Fitting a minibinder to an AraC effector-binding domain

How can a small protein cover a surface that mixes oily side chains with charged ones and exposed backbone? Burying nonpolar groups is favorable, but a polar group stripped of water needs a new partner. That is the problem posed by this site on an AraC effector-binding domain-containing protein from Pararobbsia, whose sequence here may be a single domain.

Target: MDAQHAFELAPPRFEHGPERKIAGFGERYRHGAVEGIPGLWYRFAPLIGKVPHQAGSVTYGVCYGGDETSFDYLAGVEVSSHVGLDETFRTVTLPATEYAVFTHRGHVSGIHQTFEMIWGRWLPESGRQFAQSPMFERYGEAFDPATSSGDVEIWCPLQT

Starting binder, 90 residues: SNEIIRRLLNFDFAANGGNASEYFALLLELMRRLEREGEDAFDFSEFFDEDDDLHDIFQKLFRRMRGVPGAQNFIWFLYYRYPEYLRRRR

Predicted structure:
């Protein structure tokens, strides 16, 4: 945001998140070549509510397994067990740990501004360090998929 | 003009107790300056091979933080925010 102090990031809440098993469709992407992520969600969306052992209706966007050139991305839902998932599904386990949880408000296309405030302002001023485990987006009841708008939570694992 | 690059190359992760938040902040500031002032604001040849493009340069800077907690998430963010500076040129 050009007028940086006009955009305001609400302080995060701190939460000990439980272990979560996420199942959905996943692919590996080169950094900066993520044009396939919307298509991944399009292919997964019809299965929401129908995934074996699905726990709730919240959806998750998870980046993991990254290195300098590429990363894995999972579009998914929480499941209580991986039993009964066929081989088209990928899974990731989000560890039980402390998280800083930020809320992006508005249209999801603006989320890059929220990330810039997290990495560029909050983190260096906080005295904290992020952990190695996955950072993820959580799309709960306050997010409206029809408008791509509302509240999106960004869960940032903390090193303790 | 090259001070930020010198600080990145000389950053001592051990002396900072393993806390890489300053290294992340320096990389982000380098990206912001590239966006604002262009490549010509820097003399990359002082520290890097003349054949290195920005992709090669940032790959070298990213390798310095291998094993650092949070580094993979930060690299993801930089590519998301600044893809035109970090993607390989064709």
């Amino acid at each position: 945001m050009d007028a940086q102090h006009a955009f305001e990031l609400a302080p995060p809440r701190f939460e000990h998140g439980p272990e979560r098993k996420i199942a959905g469709f996943g692919e590996r992407y080169r950094h900066g070549a993520v044009e396939g992520i919307p298509g991944l969600w399009y292919r997964f969306a019809p299965l929401i509510g129908k995934v074996p052992h699905q726990a709730g209706s919240v959806t998750y966007g998870v980046c993991y397994g990254g290195d300098e050139t590429s990363f894995d991305y999972l579009a998914g839902v929480e499941v209580s067990s991986h039993v009964g998932l066929d081989e088209t599904f990928r899974t990731v386990t989000l560890p039980a740990t402390e998280y800083a949880v930020f809320t992006h408000r508005g249209h999801v296309s603006g989320i890059h501004q929220t990330f810039e405030m997290i990495w560029g302002r909050w983190l260096p001023e906080s005295g904290r360090q992020f952990a190695q485990s996955p950072m993820f987006e959580r799309y709960g009841e306050a997010f409206d998929p029809a408008t791509s708008s509302g509240d999106v939570e960004i869960w940032c694992p903390l090193q303790t | 003009s090259n001070e930020i690059i010198r600080r990145l190359l000389n950053f001592d992760f051990a002396a900072n107790g393993g806390n890489a938040s300053e290294y992340f902040a320096l990389l982000l500031e380098l990206m912001r300056r590239l966006e604002r002032e262009g490549e010509d604001a820097f003399d990359f040849s002082e520290f890097f091979d003349e054949d290195d493009d920005l992709h090669d340069i940032f790959q070298k800077l990213f390798r310095r933080m291998r094993g650092v907690p949070g580094a993979q998430n930060f690299i993801w963010f930089l590519y998301y925010r600044y893809p035109e500076y970090l993607r390989r040129r064709r």

All structures and binding effects here are model predictions, and experiments might show something different. Each candidate adds mutations to the running best, initially the starting binder, and is compared with it.

What does Pro69→Phe do to a binder loop that rests against the target's Ala131 and Gln159? Computed binding goes down sharply, and the model cannot place the binder reliably. Proline is compact and restrains the backbone, so phenylalanine may both crowd the site and loosen the loop.

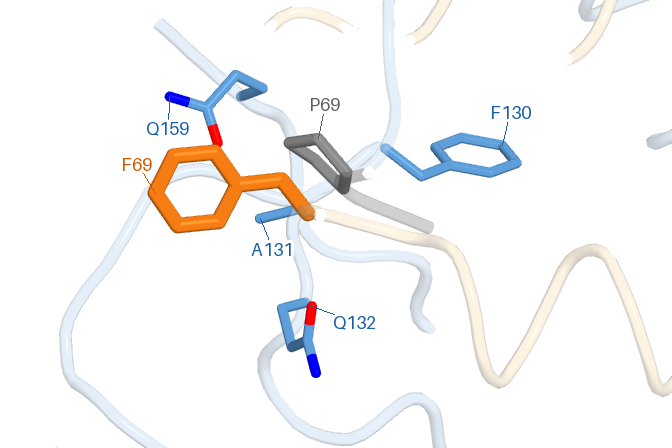
Pro69→Phe near target Phe130, Ala131, Gln132 and Gln159, with the old side chain gray, the new one orange and target residues blue. Each close-up shows one of several predicted models, with close polar atoms joined by dashes; the discussion ignores those that don't recur across predictions.

How does Asn19→Asp fare, in a loop lying against the target's Gln129? It is predicted to weaken binding. Aspartate keeps that contact, so the contacts offer no explanation, though a charge may be costlier than an amide to shield from water here.

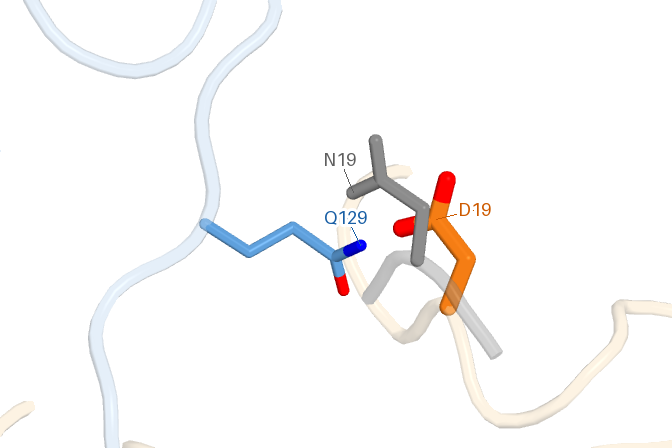
Asn19→Asp beside target Gln129.

What follows from Asn73→Tyr in the binder's fourth helix, where asparagine meets the target's Trp119 and Met135? Computed binding drops steeply. Tyrosine lies against target Cys63 and Phe115 instead, and binder Phe77 loses Trp119. The ring probably needs more room than the original niche offers.

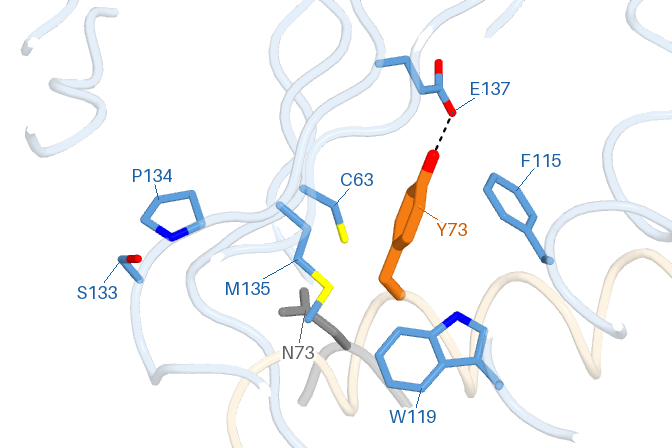
Asn73→Tyr among target Cys63, Phe115, Trp119 and Met135.

Arg81 forms a salt bridge with the target's Glu116, which Tyr82 only grazes, so what do Arg81→His and Tyr82→Glu do together? The pair is predicted to weaken binding. Histidine contacts target His112 without replacing the bridge, while glutamate meets target Val34 and sits near the like charge of Glu35. Either electrostatic change could be responsible.

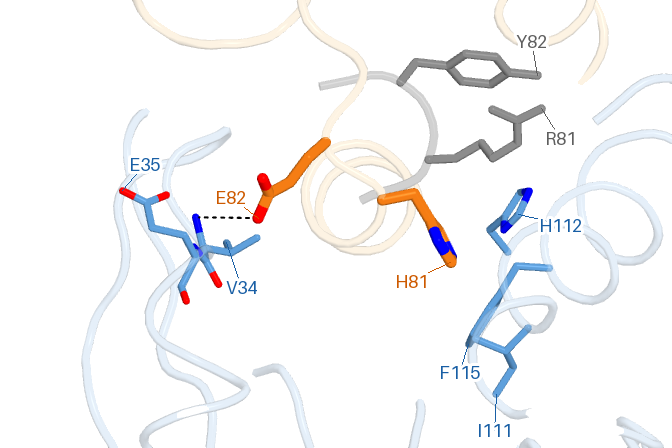
Arg81→His and Tyr82→Glu near target Val34, Glu35 and His112, with the old binder laid onto the new pose.

What is the effect of Phe77→Tyr, which adds a hydroxyl to a ring nestled against the target's Phe115, Glu116 and Trp119? Computed binding goes down. Tyrosine keeps all three neighbors and adds target His112, but its hydroxyl may be partly buried without a good partner.

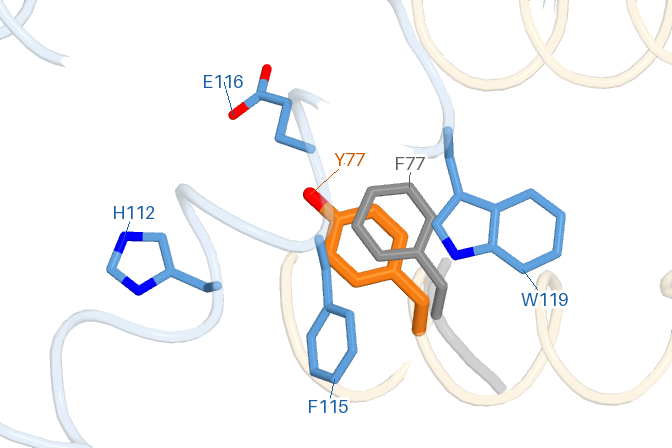
Phe77→Tyr with target His112, Phe115, Glu116 and Trp119.

What about Val68→Leu, at a loop position that only brushes the target's Gln132? This mutation is predicted to strengthen binding, and the candidate becomes the running best. Leucine is just as peripheral, so the contacts do not explain the gain. It may help settle the binder's own loop.

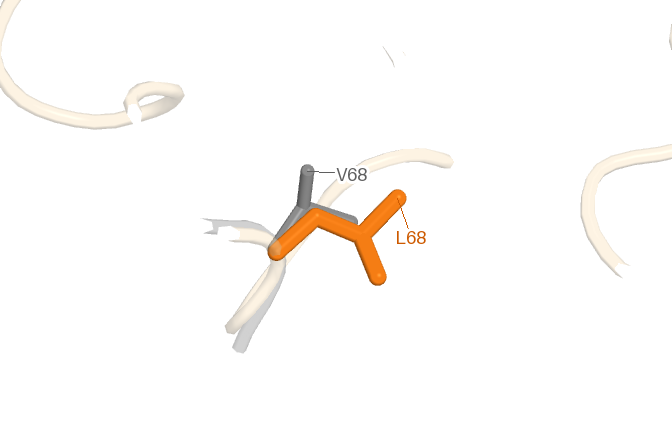
Val68→Leu, with no target residue close enough to be drawn.

How does Tyr80→Gln change things, given that tyrosine leans on the target's His112? Computed binding falls. Glutamine touches target Val34 instead, and binder Asn73 loses a hydrogen bond to the backbone of target Ser133. A flexible amide likely covers this patch less well than a broad ring.

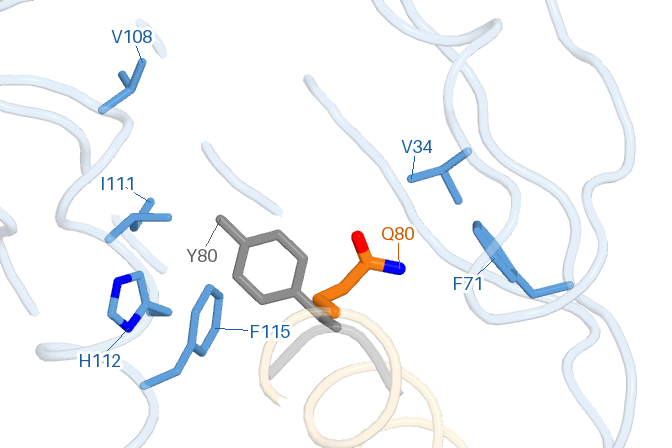
Tyr80→Gln near target Val34, Ile111, His112 and Phe115.

What happens with Phe74→Met and Pro83→Asp, where phenylalanine lies against the target's Trp119 and proline skims its Gly32? The pair is predicted to weaken binding greatly, and no dependable bound arrangement emerges. Losing an aromatic contact or a loop restraint could matter, but this candidate cannot separate them.

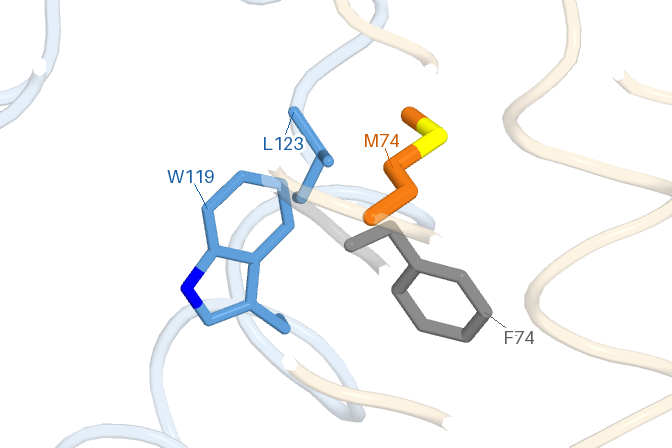
Phe74→Met beside target Trp119 and Leu123.

How does Pro69→Phe behave with Leu68 next door, while proline still contacts the target's Ala131 and Gln159? Computed binding again plunges, leaving the binder's position uncertain. The loop seems to need proline's size or stiffness with either neighbor.

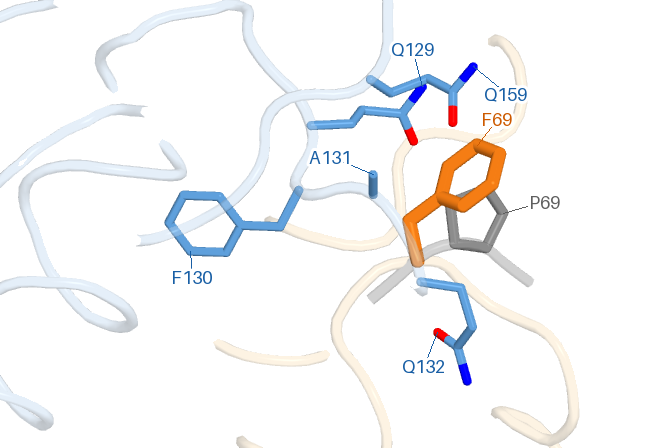
Pro69→Phe near target Gln129, Phe130, Ala131, Gln132 and Gln159.

What does Phe74→Met do alone, replacing the ring that meets the target's Trp119? Computed binding goes down by a large margin. Methionine makes only glancing contact with target Trp119 and Leu123, and binder Trp76 loses target Cys63, although new hydrogen bonds appear elsewhere. This mutation could account for the earlier pair's loss by itself, probably because a thin chain cannot replace a flat ring.

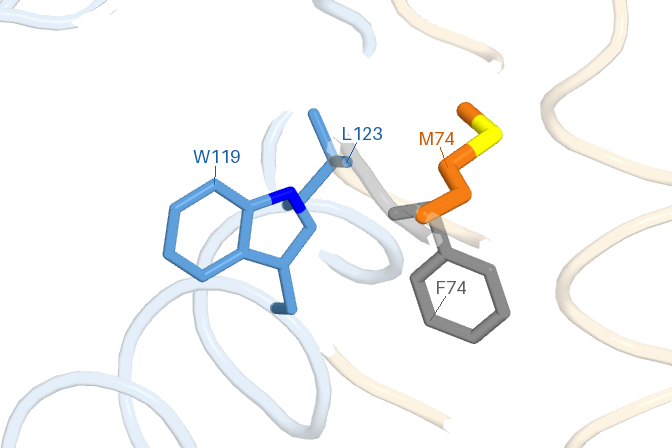
Phe74→Met with target Trp119 and Leu123.

Binder Arg32 has a salt bridge to the target's Glu116, and binder Arg87 rests on the target's Gly32, so what comes of Arg32→Lys with Arg87→Phe? Together they are predicted to weaken binding. Lysine touches Glu116 without bridging, while phenylalanine covers target His31 and Gly32 and binder Tyr82 gains a hydrogen bond to Glu116. The lost bridge is a plausible cause, though neither mutation is isolated.

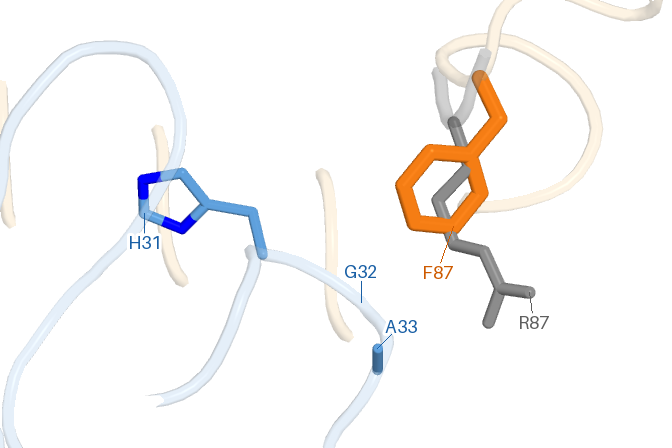
Arg87→Phe near target His31, Gly32 and Ala33.

How do Asn19→Leu and Tyr79→Arg combine, when the old residues touch the target's Gln129 and His31 respectively? Computed binding is essentially unchanged, and the running best stays. Leucine keeps Gln129, while arginine turns to target Glu68 and Thr69, hydrogen bonding to the Glu68 backbone. Contacts gained and lost across the interface may roughly cancel.

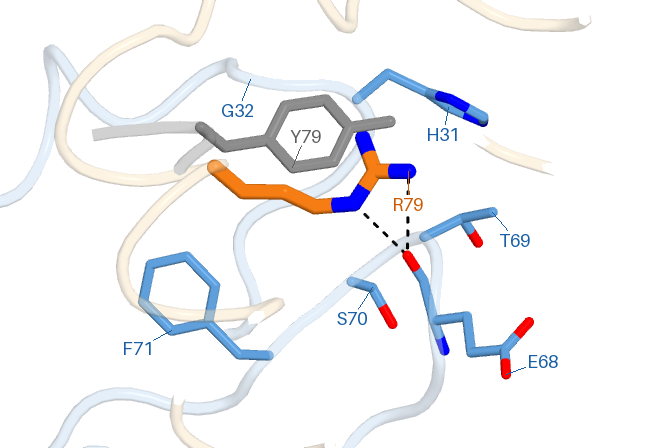
Tyr79→Arg near target His31, Glu68 and Thr69.

What does Leu28→Val do in the second helix, where leucine sits at the fringe of the target's Glu116, Trp119 and Gly120? Computed binding goes up, making this the running best. Valine settles against Glu116 and Gly120, and binder Tyr82 gains a hydrogen bond to Glu116. The shorter side chain may let the helices fit more closely over glycine.

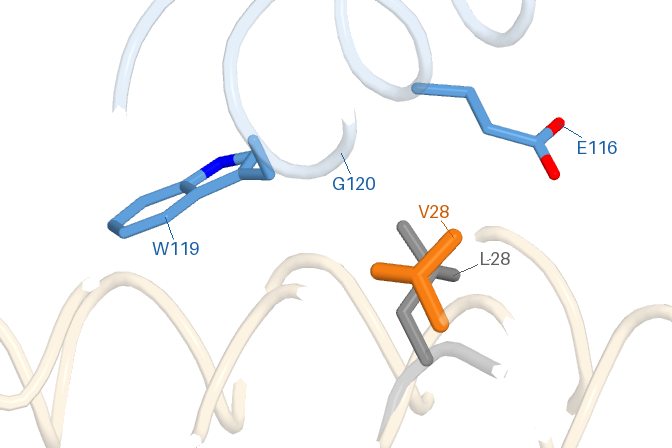
Leu28→Val with target Glu116, Trp119 and Gly120.

Ser21 contacts the target's Leu123 and Gln59 scarcely reaches its Glu68, so how do Ser21→Ala and Gln59→Arg fare? They are predicted to strengthen binding, and both join the running best. Alanine keeps Leu123, arginine remains marginal, and binder Asn19 gains a hydrogen bond to the backbone of target Arg128. Alanine suits a helix and an oily neighbor, and arginine might attract Glu68 from a distance, but the credit cannot be divided.

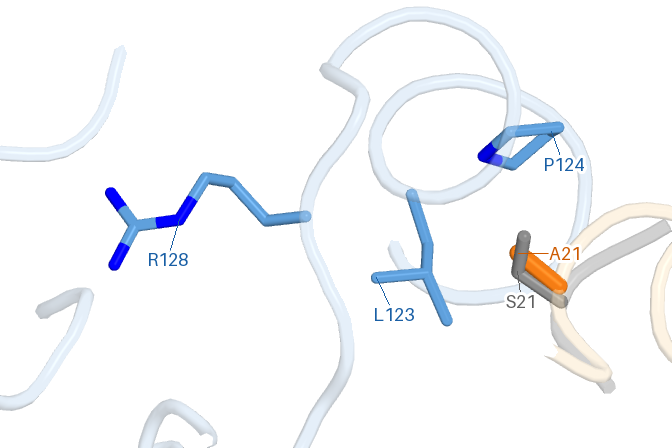
Ser21→Ala near target Leu123, Pro124 and Arg128.

What results from Asn19→Leu with Arg81→Leu, when asparagine bonds to the target's Arg128 backbone and touches Gln129, and arginine touches its His112 and bridges to Glu116? Computed binding declines steeply. Leu19 keeps only Gln129, and Leu81 contacts target His112, Phe115 and Glu116 with no charge to offer. Asn19→Leu appeared in an earlier neutral pair, which casts suspicion on the lost bridge, but Asn19 now has a hydrogen bond to lose too.

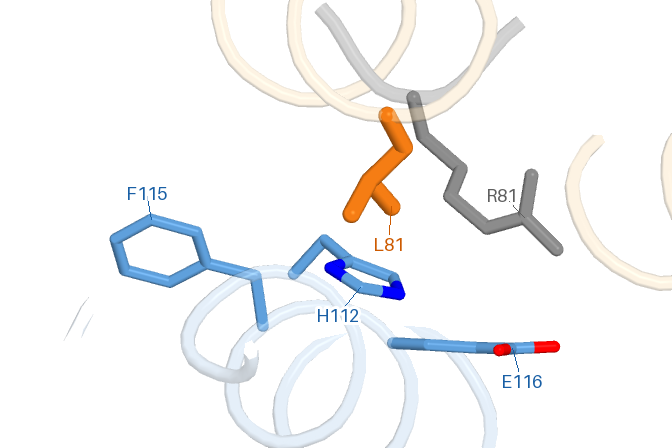
Arg81→Leu with target His112, Phe115 and Glu116.

How does Asn73→Tyr act in the running best, where asparagine touches the target's Trp119 and Met135 and bonds to its Ser133 backbone? It is predicted to weaken binding severely, and the model finds no trustworthy docking. As before, tyrosine is probably too bulky for a niche that fits a small amide.

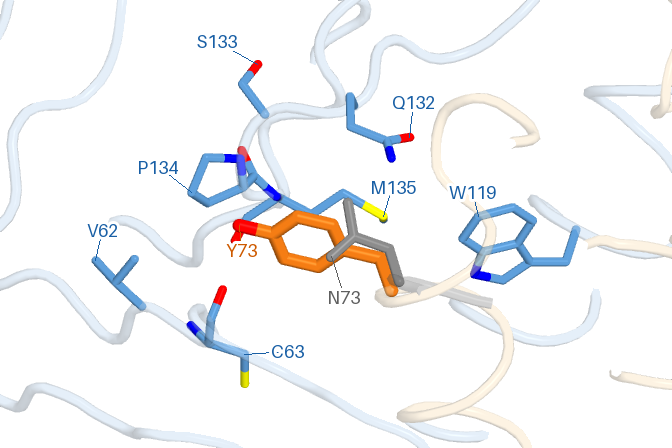
Asn73→Tyr near target Trp119, Ser133 and Met135, with the variant laid onto the earlier design's pose.

What do Ala21→Val and Trp76→Gln do, with alanine on the target's Leu123 and tryptophan spanning its Cys63, Phe71 and Phe115? Computed binding goes far down. Glutamine loses Phe115. Valine reaches target Pro124 and Gln129 as well, but binder Asn19, Phe24 and Ala25 each lose an interaction. Removing the large ring could leave oily surface uncovered, and valine could be wedging the second helix away.

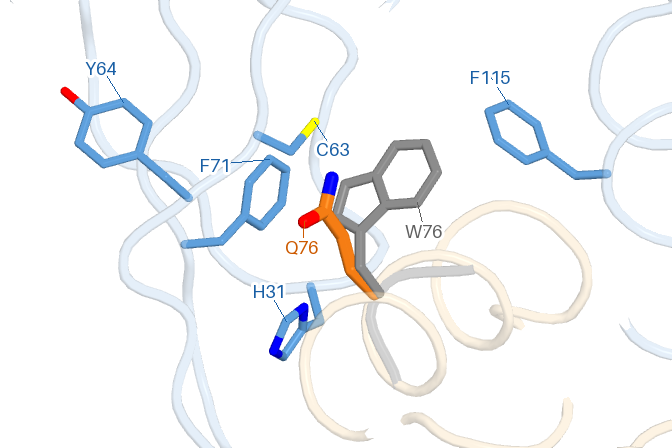
Trp76→Gln among target Cys63, Phe71 and Phe115.

What is the effect of Phe77→Gln on the ring set against the target's Phe115, Glu116 and Trp119? A large weakening of binding is predicted. Glutamine keeps Phe115 and adds target Met135 but leaves the other two, and binder Glu35 comes near the like charge of target Glu116. Taken with the tyrosine result, this suggests the position prefers a wholly nonpolar ring.

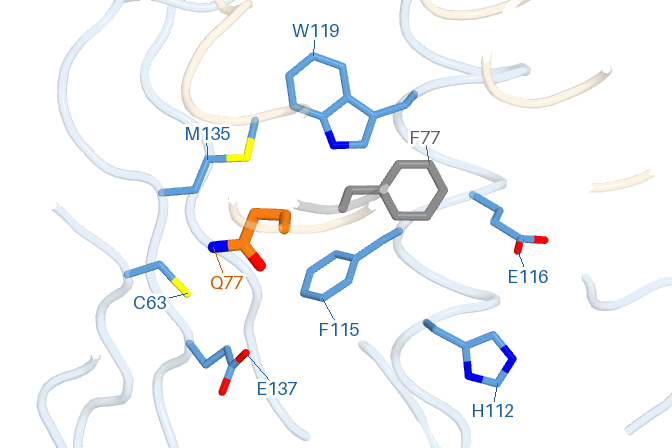
Phe77→Gln near target Phe115, Glu116, Trp119 and Met135.

The best design overall carries Ser21→Ala, Leu28→Val, Gln59→Arg and Val68→Leu. Its computed binding is far stronger than the starting binder's, and its interface is modelled with confidence.

Its sequence: SNEIIRRLLNFDFAANGGNAAEYFALLVELMRRLEREGEDAFDFSEFFDEDDDLHDIFRKLFRRMRGLPGAQNFIWFLYYRYPEYLRRRR

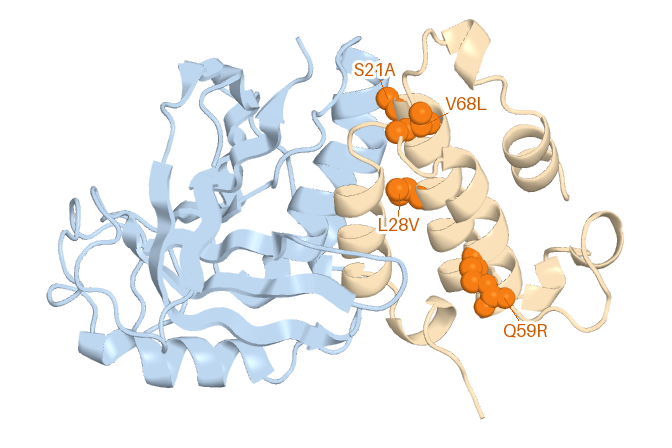
The whole final complex, with the target pale blue, the binder pale orange and side chains that differ from the start as orange spheres.

What, then, does this target want? The predictions favor an aromatic face on the binder's fourth helix: Phe74 and Phe77 against target Trp119, Tyr80 by target His112 and, on evidence from a paired change, Trp76 over target Cys63, Phe71 and Phe115. They favor compact residues beside that face, with Asn73 bonding to the target's Ser133 backbone and Pro69 against its Ala131 and Gln159.

On the second helix, they favor small nonpolar side chains, Val28 over target Gly120 and probably Ala21 by target Leu123. They also favor keeping binder Arg32 and Arg81 paired with target Glu116, though each was changed only alongside another mutation. Leucine is preferred to valine at binder position 68, for reasons the contacts leave open. The predictions argue against bulky rings at binder positions 69 and 73, flexible or more polar replacements at 74, 77 and 80, aspartate at 19 and, more tentatively, negative charge near the target's Glu35.